# Fitting a nanobody to a bacterial DUF4224 protein

How can a binder cover exposed hydrophobic side chains while accommodating the charged and polar groups among them? That is the problem posed by this site on a bacterial DUF4224 domain-containing protein, where strands and loops mix leucines and a phenylalanine with arginines and aspartates.

Target sequence: MIATQVPDRRKPDAEQVSNSIHWHAMTAEQQLAFYRLQGYGYRLLFVRNLLSGPLAIIAQHAQLATISSAGELDLQPDIRLRA

Starting nanobody sequence: QVQLVESGGGLVQAGGSLRLSCAASGSFLSVLISGWYRQAPGKERELVAAILSNGKTEYADSVKGRFTISRDNAKNTVYLQMNSLKPEDTAVYYCNFLLVFLRGGDLDVEDYWGKGTPVTVSS

Folding the sequences together gives this model.
């Protein structure tokens, strides 16, 4: 069965509302880690609720990173961005 | 833009097996997370299994040891092998992809869901 998909909202017209939702989905450890990174230009793109806890997905231009529920930063997730 | 192709559902007797598959195609850079959720009548949608780009997997306790998630990165396809099926596994199963895009020099992510694949396990 072939399904044509409508893209999910990742940039709502009210970006402030989207950021508030993702911010509040994070643990305190994640919020602290992300706050430190905002000064370097990282944006909070999404928070995925996994069984192990929320996973925050952040990006600075072409650099993707994740923050675990315990606040552990992974600057090199296994994403192939260069040829 | 992005298209998902699902297959593998249907009717099976308790104790049987099914394999679900879901392939993503389109102009995306890579797959960050893929997985399967299910929703039984009158219940909330629940995460069944997920596989992250680094290969780590997660399983709901109710399916551990019976279900196996896997992927084929060359085909951008995620699979759910469902063994030892029980009537309580009856649900609509939804594949899910969190995809990575490069737009104007900036990375972004976008969440995509399948239409749903009915699975019925008869007693």
């Amino acid at each position: 069965m072939i399904a044509t998909q409508v893209p999910d909202r990742r940039k709502p017209d009210a970006e402030q509302v989207s950021n508030s939702i993702h911010w509040h989905a994070m643990t305190a450890e994640q919020q602290l880690a992300f706050y430190r990174l905002q000064g370097y230009g990282y944006r909070l793109l999404f928070v995925r609720n996994l069984l192990s806890g929320p996973l925050a997905i952040i990006a600075q231009h072409a650099q993707l990173a994740t923050i675990s529920s315990a606040g552990e930063l992974d600057l090199q997730p296994d994403i192939r961005l260069r040829a | 833009q992005v298209q998902l192709v699902e297959s593998g559902g249907g009717l099976v007797q308790a104790g049987g097996s099914l394999r679900l598959s879901c392939a993503a195609s389109g102009s995306f850079l890579s797959v960050l997370i893929s997985g399967w959720y299910r929703q039984a009548p009158g219940k909330e949608r629940e995460l069944v299994a997920a596989i992250l780009s680094n290969g780590k997997t997660e399983y709901a306790d109710s399916v551990k040891g019976r279900f196996t998630i896997s992927r084929d990165n060359a085909k951008n396809t995620v699979y759910l092998q469902m063994n030892s099926l029980k009537p309580e596994d009856t649900a609509v199963y939804y594949c899910n992809f969190l995809l990575v895009f490069l737009r104007g020099g900036d990375l972004d992510v976008e969440d995509y869901w399948g239409k749903g694949t009915p699975v019925t396990v008869s007693s």

All structures and binding effects described here are computed predictions, not measurements. Residues are numbered sequentially along each chain, without an antibody numbering scheme. Every substitution is in the binder, and each trial starts from the best design so far.

## CDR1 and the target's C-terminal end

Problem 1. Binder Ser30 only grazes target Ile79. Pick the right word for the S30Y variant's predicted binding: stronger or weaker?

Solution. Stronger, and S30Y is carried forward. Tyr30 lies against target Asp78 and Leu81, suggesting that its ring covers surface a serine cannot reach. The pose shifts: binder Ser53 moves its hydrogen bond from the backbone of target Asp78 to that of Pro77, and binder Asp111 leaves target Phe46.

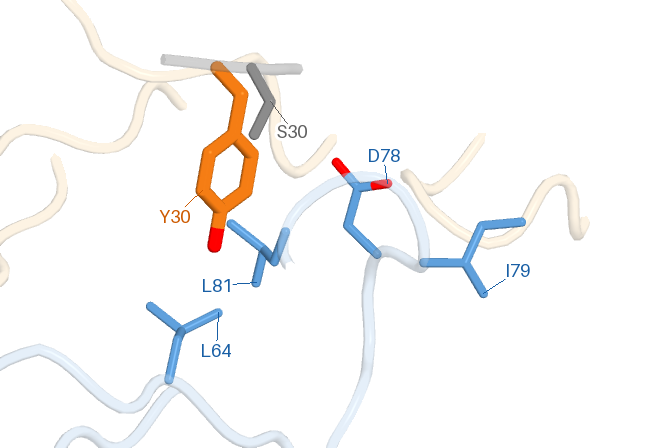
S30Y is shown with the old side chain gray, the new one orange, and target Leu64, Asp78, Ile79 and Leu81 blue. Throughout, dashed lines are the polar contacts of just the one model drawn; some don't hold up in repeat predictions, and the text doesn't count them.

## CDR3 along the strands

Problem 2. Binder Leu107 rests on target Ala62, Gln63 and Leu64, while its backbone hydrogen-bonds to target Arg43 and His61. Indicate whether L107F raises, lowers or preserves predicted binding.

Solution. It lowers it, so leucine stays. Phe107 has the same partners and hydrogen bonds, so the contacts do not explain the loss.

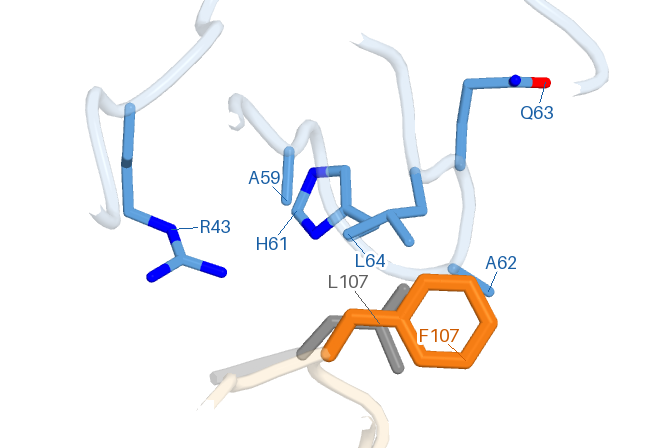
L107F is shown with target Arg43, His61, Ala62, Gln63 and Leu64.

Problem 3. Binder Val109 sits against target Leu45 and Phe46. Would V109I be expected to disrupt binding?

Solution. Yes, predicted binding weakens, and valine is retained. Ile109 also reaches target Ile57, and binder Leu107 gains target Ala59, but the pose shifts. Binder Tyr30, Ser53 and Val100 lose their contacts with target Asp78, Pro77 and Leu64, respectively. Even one extra carbon may be too much for this spot.

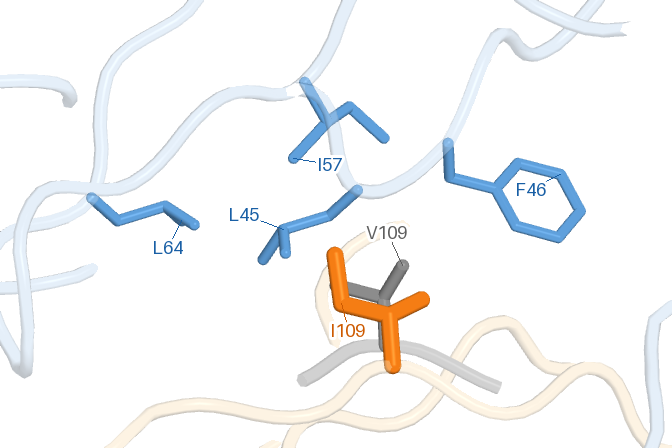
V109I is shown with target Leu45, Phe46, Ile57 and Leu64.

Problem 4. Binder Leu102 has no consistent partner on the target. Were the binder to carry L102R, how would it fare against the best design so far?

Solution. It is predicted to be on par, and the substitution is not kept. Arg102 only brushes target Ala62, probably too lightly to matter.

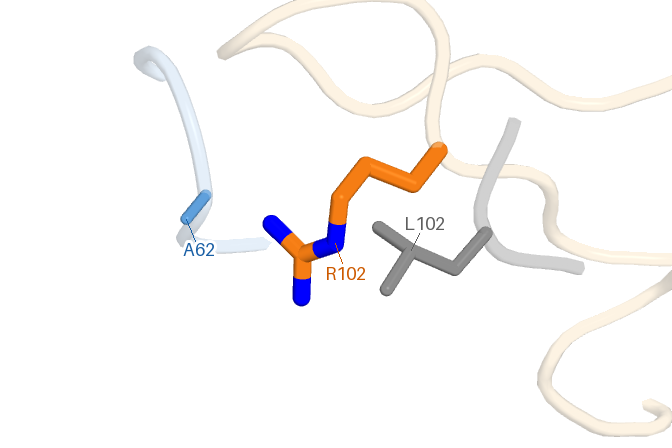
L102R is shown with target Ala62.

## The three CDRs around the hydrophobic surface

Problem 5. Binder Tyr30 contacts target Asp78 and Leu81, and binder Leu52 meets target Leu50. Binder Tyr59 grazes target Leu51, while binder Val109 rests on target Leu45 and Phe46. Is combining Y30F, L52I, Y59Q and V109H bad news for predicted binding?

Solution. Yes, it is bad news, and none is kept. In a shifted pose, Phe30 moves to target Leu64 and Ile79, Ile52 adds target Leu55, Gln59 stays marginal, and His109 holds only target Phe46. Binder Asn54 and Leu98 gain contacts, while binder Leu32, Ser53 and Leu107 lose some. A polar histidine may suit the hydrophobic patch poorly, but this trial cannot assign blame.

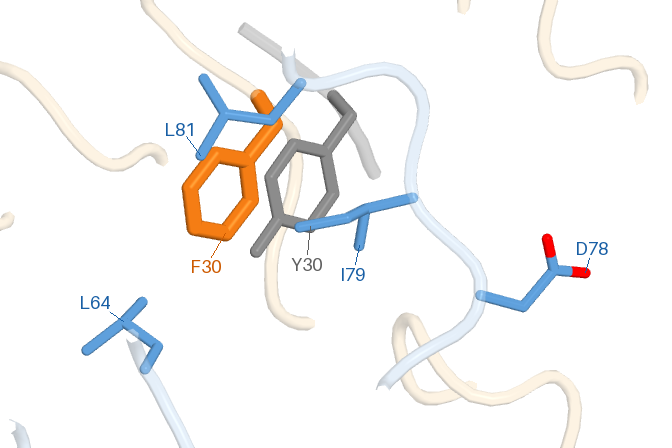
Y30F is shown with target Leu64, Asp78, Ile79 and Leu81.

Problem 6. Binder Tyr59 makes only glancing contact with target Leu51. Is Y59W a predicted improvement over the best design so far?

Solution. No, it is a step backward and is dropped. Trp59 still scarcely reaches target Leu51, so the larger ring apparently adds little. Binder Asp111 regains target Phe46 and binder Ser53 loses its bond to target Pro77, but the cause of the decline is unclear.

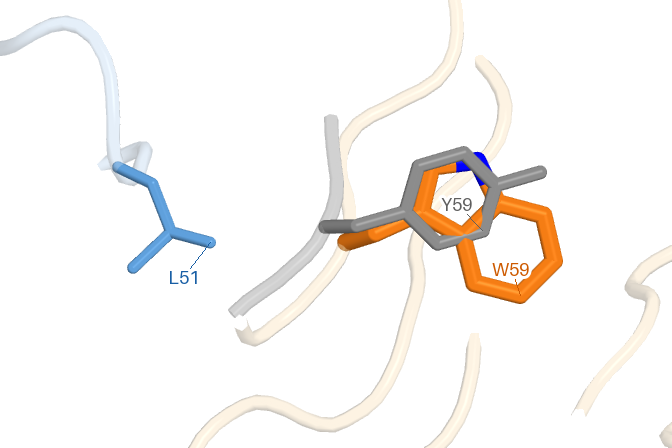
Y59W is shown with target Leu51.

Problem 7. V109Y places an aromatic ring where binder Val109 meets target Leu45 and Phe46. Which word fits its predicted binding: stronger or weaker?

Solution. Far weaker, so valine stays. No reliable bound arrangement emerges, leaving no new contacts to read. Crowding is a plausible cause, in keeping with the isoleucine result.

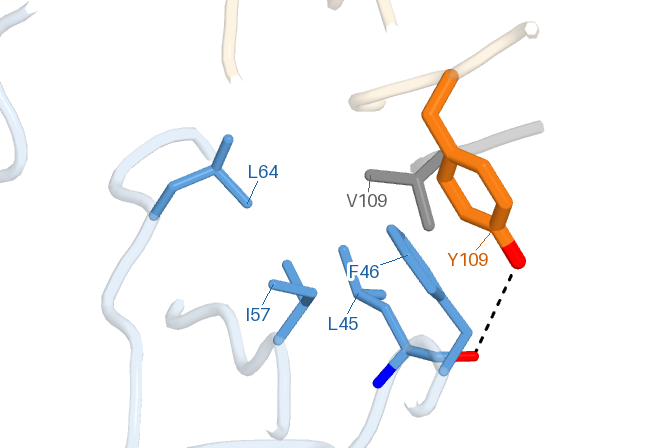
V109Y is shown with target Leu45, Phe46, Ile57 and Leu64.

Problem 8. Binder Tyr30 touches target Asp78 and Leu81, and binder Leu32 touches target Ile57 and Leu64. Binder Asp106 and Leu107 both hydrogen-bond to target His61, with Leu107 also engaging target Arg43 and Ala62 through Leu64. Indicate whether combining Y30R, L32I, D106S and L107P raises, lowers or preserves predicted binding.

Solution. It lowers it, and the set is discarded. Arg30 keeps only target Asp78, Ile32 keeps only target Ile57, and Ser106 merely skims target Arg43. Pro107 still contacts target His61 but loses the backbone hydrogen bond, plausibly because proline has no amide hydrogen. Binder Leu47 and Ser53 also lose contacts, and any of these losses could contribute.

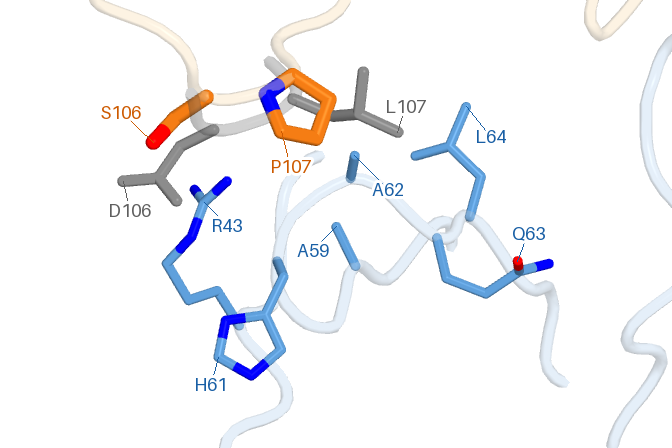
L107P and D106S are shown with target Arg43, His61, Ala62, Gln63 and Leu64.

Problem 9. Binder Val31 lightly touches target Arg80. Would V31A be expected to disrupt binding?

Solution. No, it enhances predicted binding and is carried forward. Ala31 makes no lasting contact with the target, so contacts do not account for the gain. The smaller side chain may let CDR1 settle more comfortably.

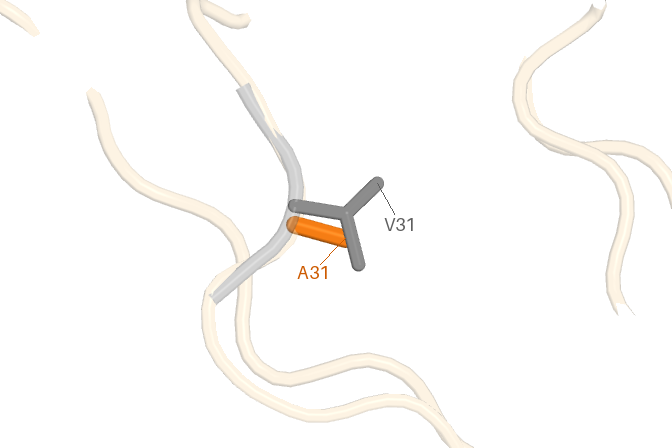
V31A is shown with no target residue near enough to be drawn.

## Polar contacts and their neighbours

Problem 10. Binder Glu58 lies along target Leu50, Leu51 and Ser52, hydrogen-bonding to the backbone of the latter two and to the serine's side chain. Were the binder to carry E58L, how would it fare against the best design so far?

Solution. It is predicted to fare far worse, with no dependable pose, and glutamate stays. A carboxylate can accept hydrogen bonds from a loop's amides and hydroxyl, whereas leucine cannot. The substitution probably removes an anchor.

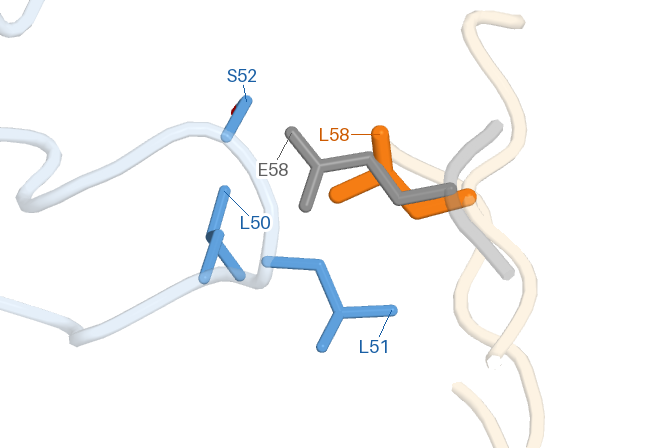
E58L is shown with target Leu50, Leu51 and Ser52.

Problem 11. Binder Asn96 hydrogen-bonds to target Arg48. Is N96H bad news for predicted binding?

Solution. Yes, very bad news, so asparagine is retained. The variant cannot be placed on the target with confidence. Asparagine's compact amide is a good acceptor for arginine, and the bulkier histidine ring probably cannot reproduce its geometry.

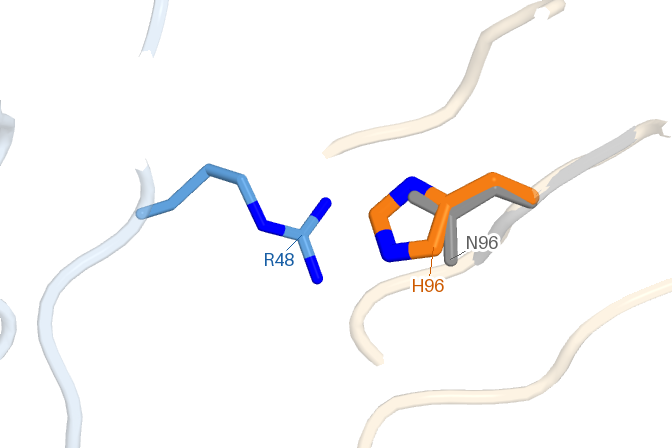
N96H is shown with target Arg48, the variant laid onto the earlier design's pose.

Problem 12. Binder Asn54 grazes target Asp74, and binder Asp106 hydrogen-bonds to target His61. Binder Leu107 engages target Arg43 and His61 through Leu64, while binder Val109 now meets target Leu45, Phe46 and Ile57. Is the variant with N54M, D106W, L107V and V109M a predicted improvement?

Solution. No, it is a large step backward, and all are dropped. No trustworthy pose results. Extra bulk at binder position 109 would fit the earlier trials, but the other substitutions could matter as much.

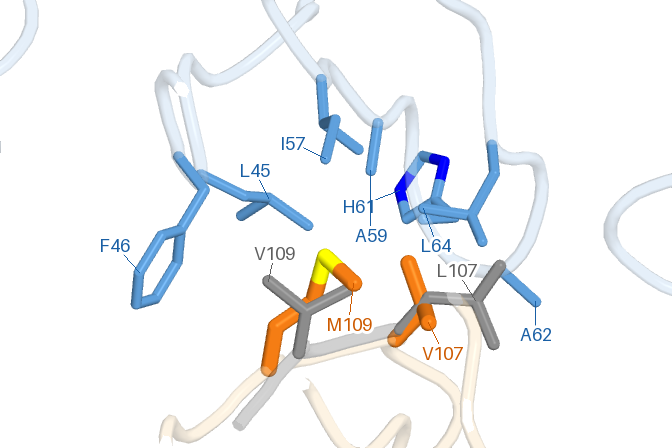
L107V and V109M are shown with target Leu45, Phe46, Ile57, His61 and Leu64.

Problem 13. Binder Ile33 leans on target Arg48. Pick the word for the I33E variant's predicted binding: stronger or weaker?

Solution. Far weaker, with no convincing pose, so isoleucine stays. Glutamate could in principle pair with arginine, but target Arg48 already has polar partners in binder Asn96 and Asp111. Position 33 probably supplies nonpolar cover, and burying another charge there may be costly.

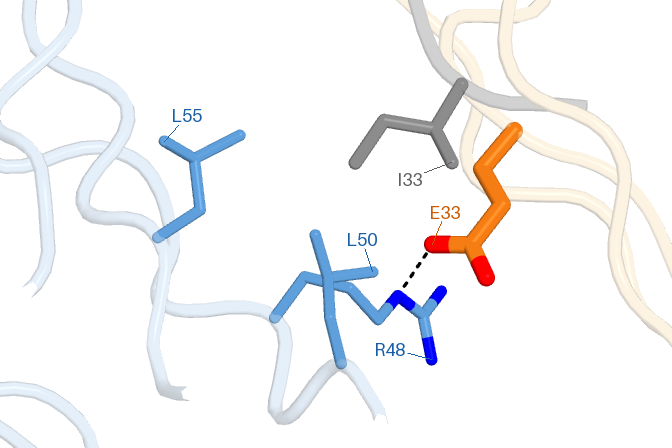
I33E is shown with target Arg48, Leu50 and Leu55.

Problem 14. I33L swaps the same binder isoleucine, against target Arg48, for its isomer. Indicate whether this raises, lowers or preserves predicted binding.

Solution. It lowers it and is not kept. Leu33 touches target Arg48 and Leu50, and binder Tyr37 gains a hydrogen bond to that arginine. However, binder Leu52 loses target Leu50, and binder Val100 loses target Leu64. Shape appears to matter here as well as hydrophobicity.

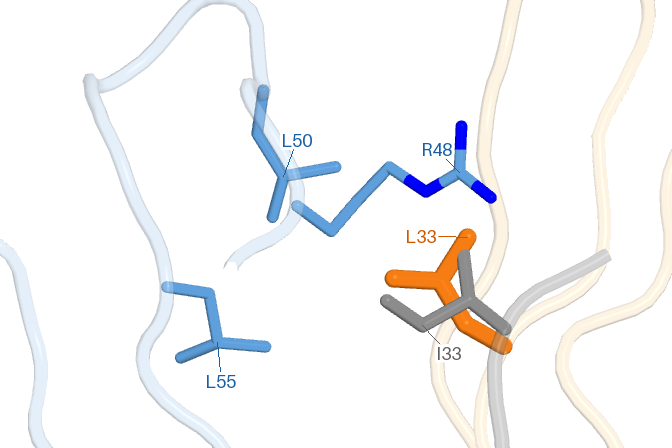
I33L is shown with target Arg48, Leu50 and Leu55.

## The target's loops and adjoining strands

Problem 15. Binder Ala50 skims target Leu50, and binder Leu102 has no regular partner. Binder Asp106 hydrogen-bonds to target His61. Binder Leu107 bonds through its backbone to target Arg43 and His61 and rests on Ala62 through Leu64. Would A50V, L102R, D106N and L107F together be expected to disrupt binding?

Solution. No, they enhance predicted binding, and all are carried forward. Val50 sits against target Leu50, and Arg102 hydrogen-bonds to the backbone of target His61. Asn106 only brushes target Arg43, while Phe107 gives up the backbone bonds and lies on target Ala59, Gln63 and Leu64. Binder Asn54 gains a hydrogen bond to target Asp74.

Tried singly on an earlier design, L102R is predicted to be neutral and L107F harmful. The CDR3 substitutions may therefore cooperate, or Val50 may supply the gain through fuller hydrophobic contact. No trial separates these possibilities.

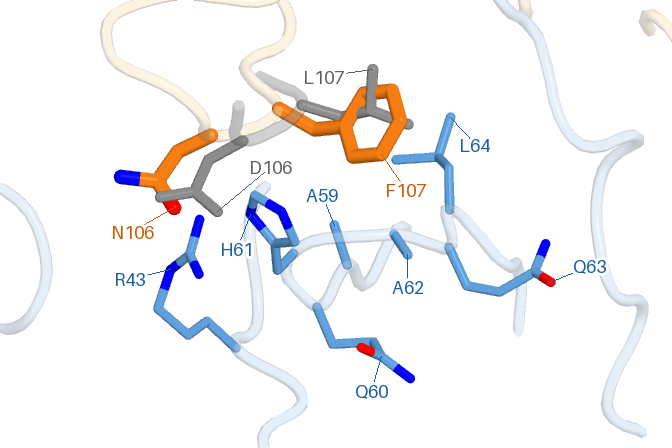
L107F and D106N are shown with target Arg43, Ala59, His61, Gln63 and Leu64.

Problem 16. Binder Leu32 now contacts target Ile57, Thr66 and Gln76. Were the binder to carry L32I, how would it fare against the best design so far?

Solution. It is predicted to be about equal, so leucine stays. Ile32 trades target Thr66 for Leu64, and binder Ile33 gains target Leu55. Binder Tyr30 leaves target Ile79 and hydrogen-bonds to target Gln76. These exchanges seem to cancel.

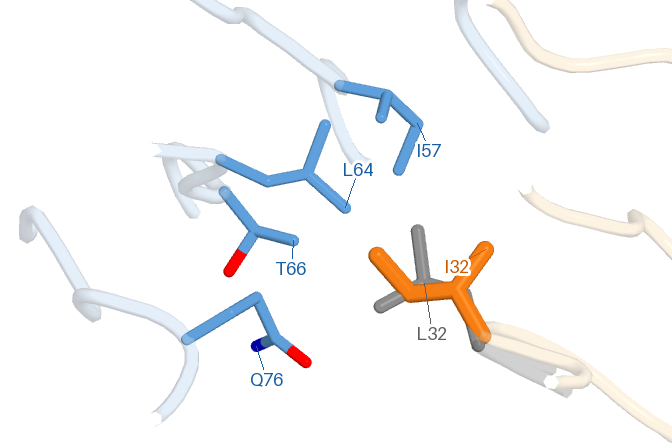
L32I is shown with target Ile57, Leu64, Thr66 and Gln76.

## The whole interface

The best design overall comes from trial 15 and carries S30Y, V31A, A50V, L102R, D106N and L107F. It is predicted to bind far better than the starting nanobody, with moderate confidence in the modelled interface.

Final sequence: QVQLVESGGGLVQAGGSLRLSCAASGSFLYALISGWYRQAPGKERELVAVILSNGKTEYADSVKGRFTISRDNAKNTVYLQMNSLKPEDTAVYYCNFLLVFRRGGNFDVEDYWGKGTPVTVSS

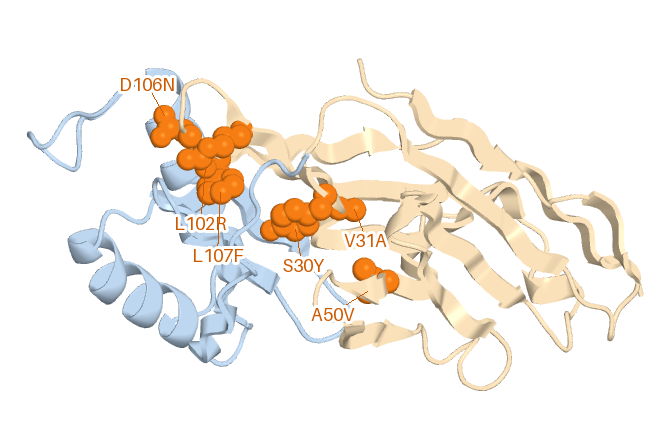
The final complex is shown with the target pale blue, the binder pale orange, and side chains that differ from the start as orange spheres.

The predictions favor a binder that combines precise polar anchors with closely fitted hydrophobic side chains. Binder Glu58 holds the target loop at Leu51 and Ser52. Target Arg48 receives a hydrogen bond from binder Asn96, a salt bridge from Asp111 and nonpolar cover from Ile33. Binder Leu47, Val50 and Leu52 surround target Leu50, while binder Leu32, Leu98, Val100 and a compact Val109 cover the strands.

In CDR1, the predictions favor tyrosine at 30 and a small alanine at 31, with leucine or isoleucine acceptable at 32. In CDR3, Arg102, Asn106 and Phe107 are favored only as a group alongside Val50. The changes to avoid, by these predictions, are enlarging binder Val109 or Tyr59, charging or reshaping Ile33, making Glu58 nonpolar, and replacing the amide of Asn96 with a histidine ring.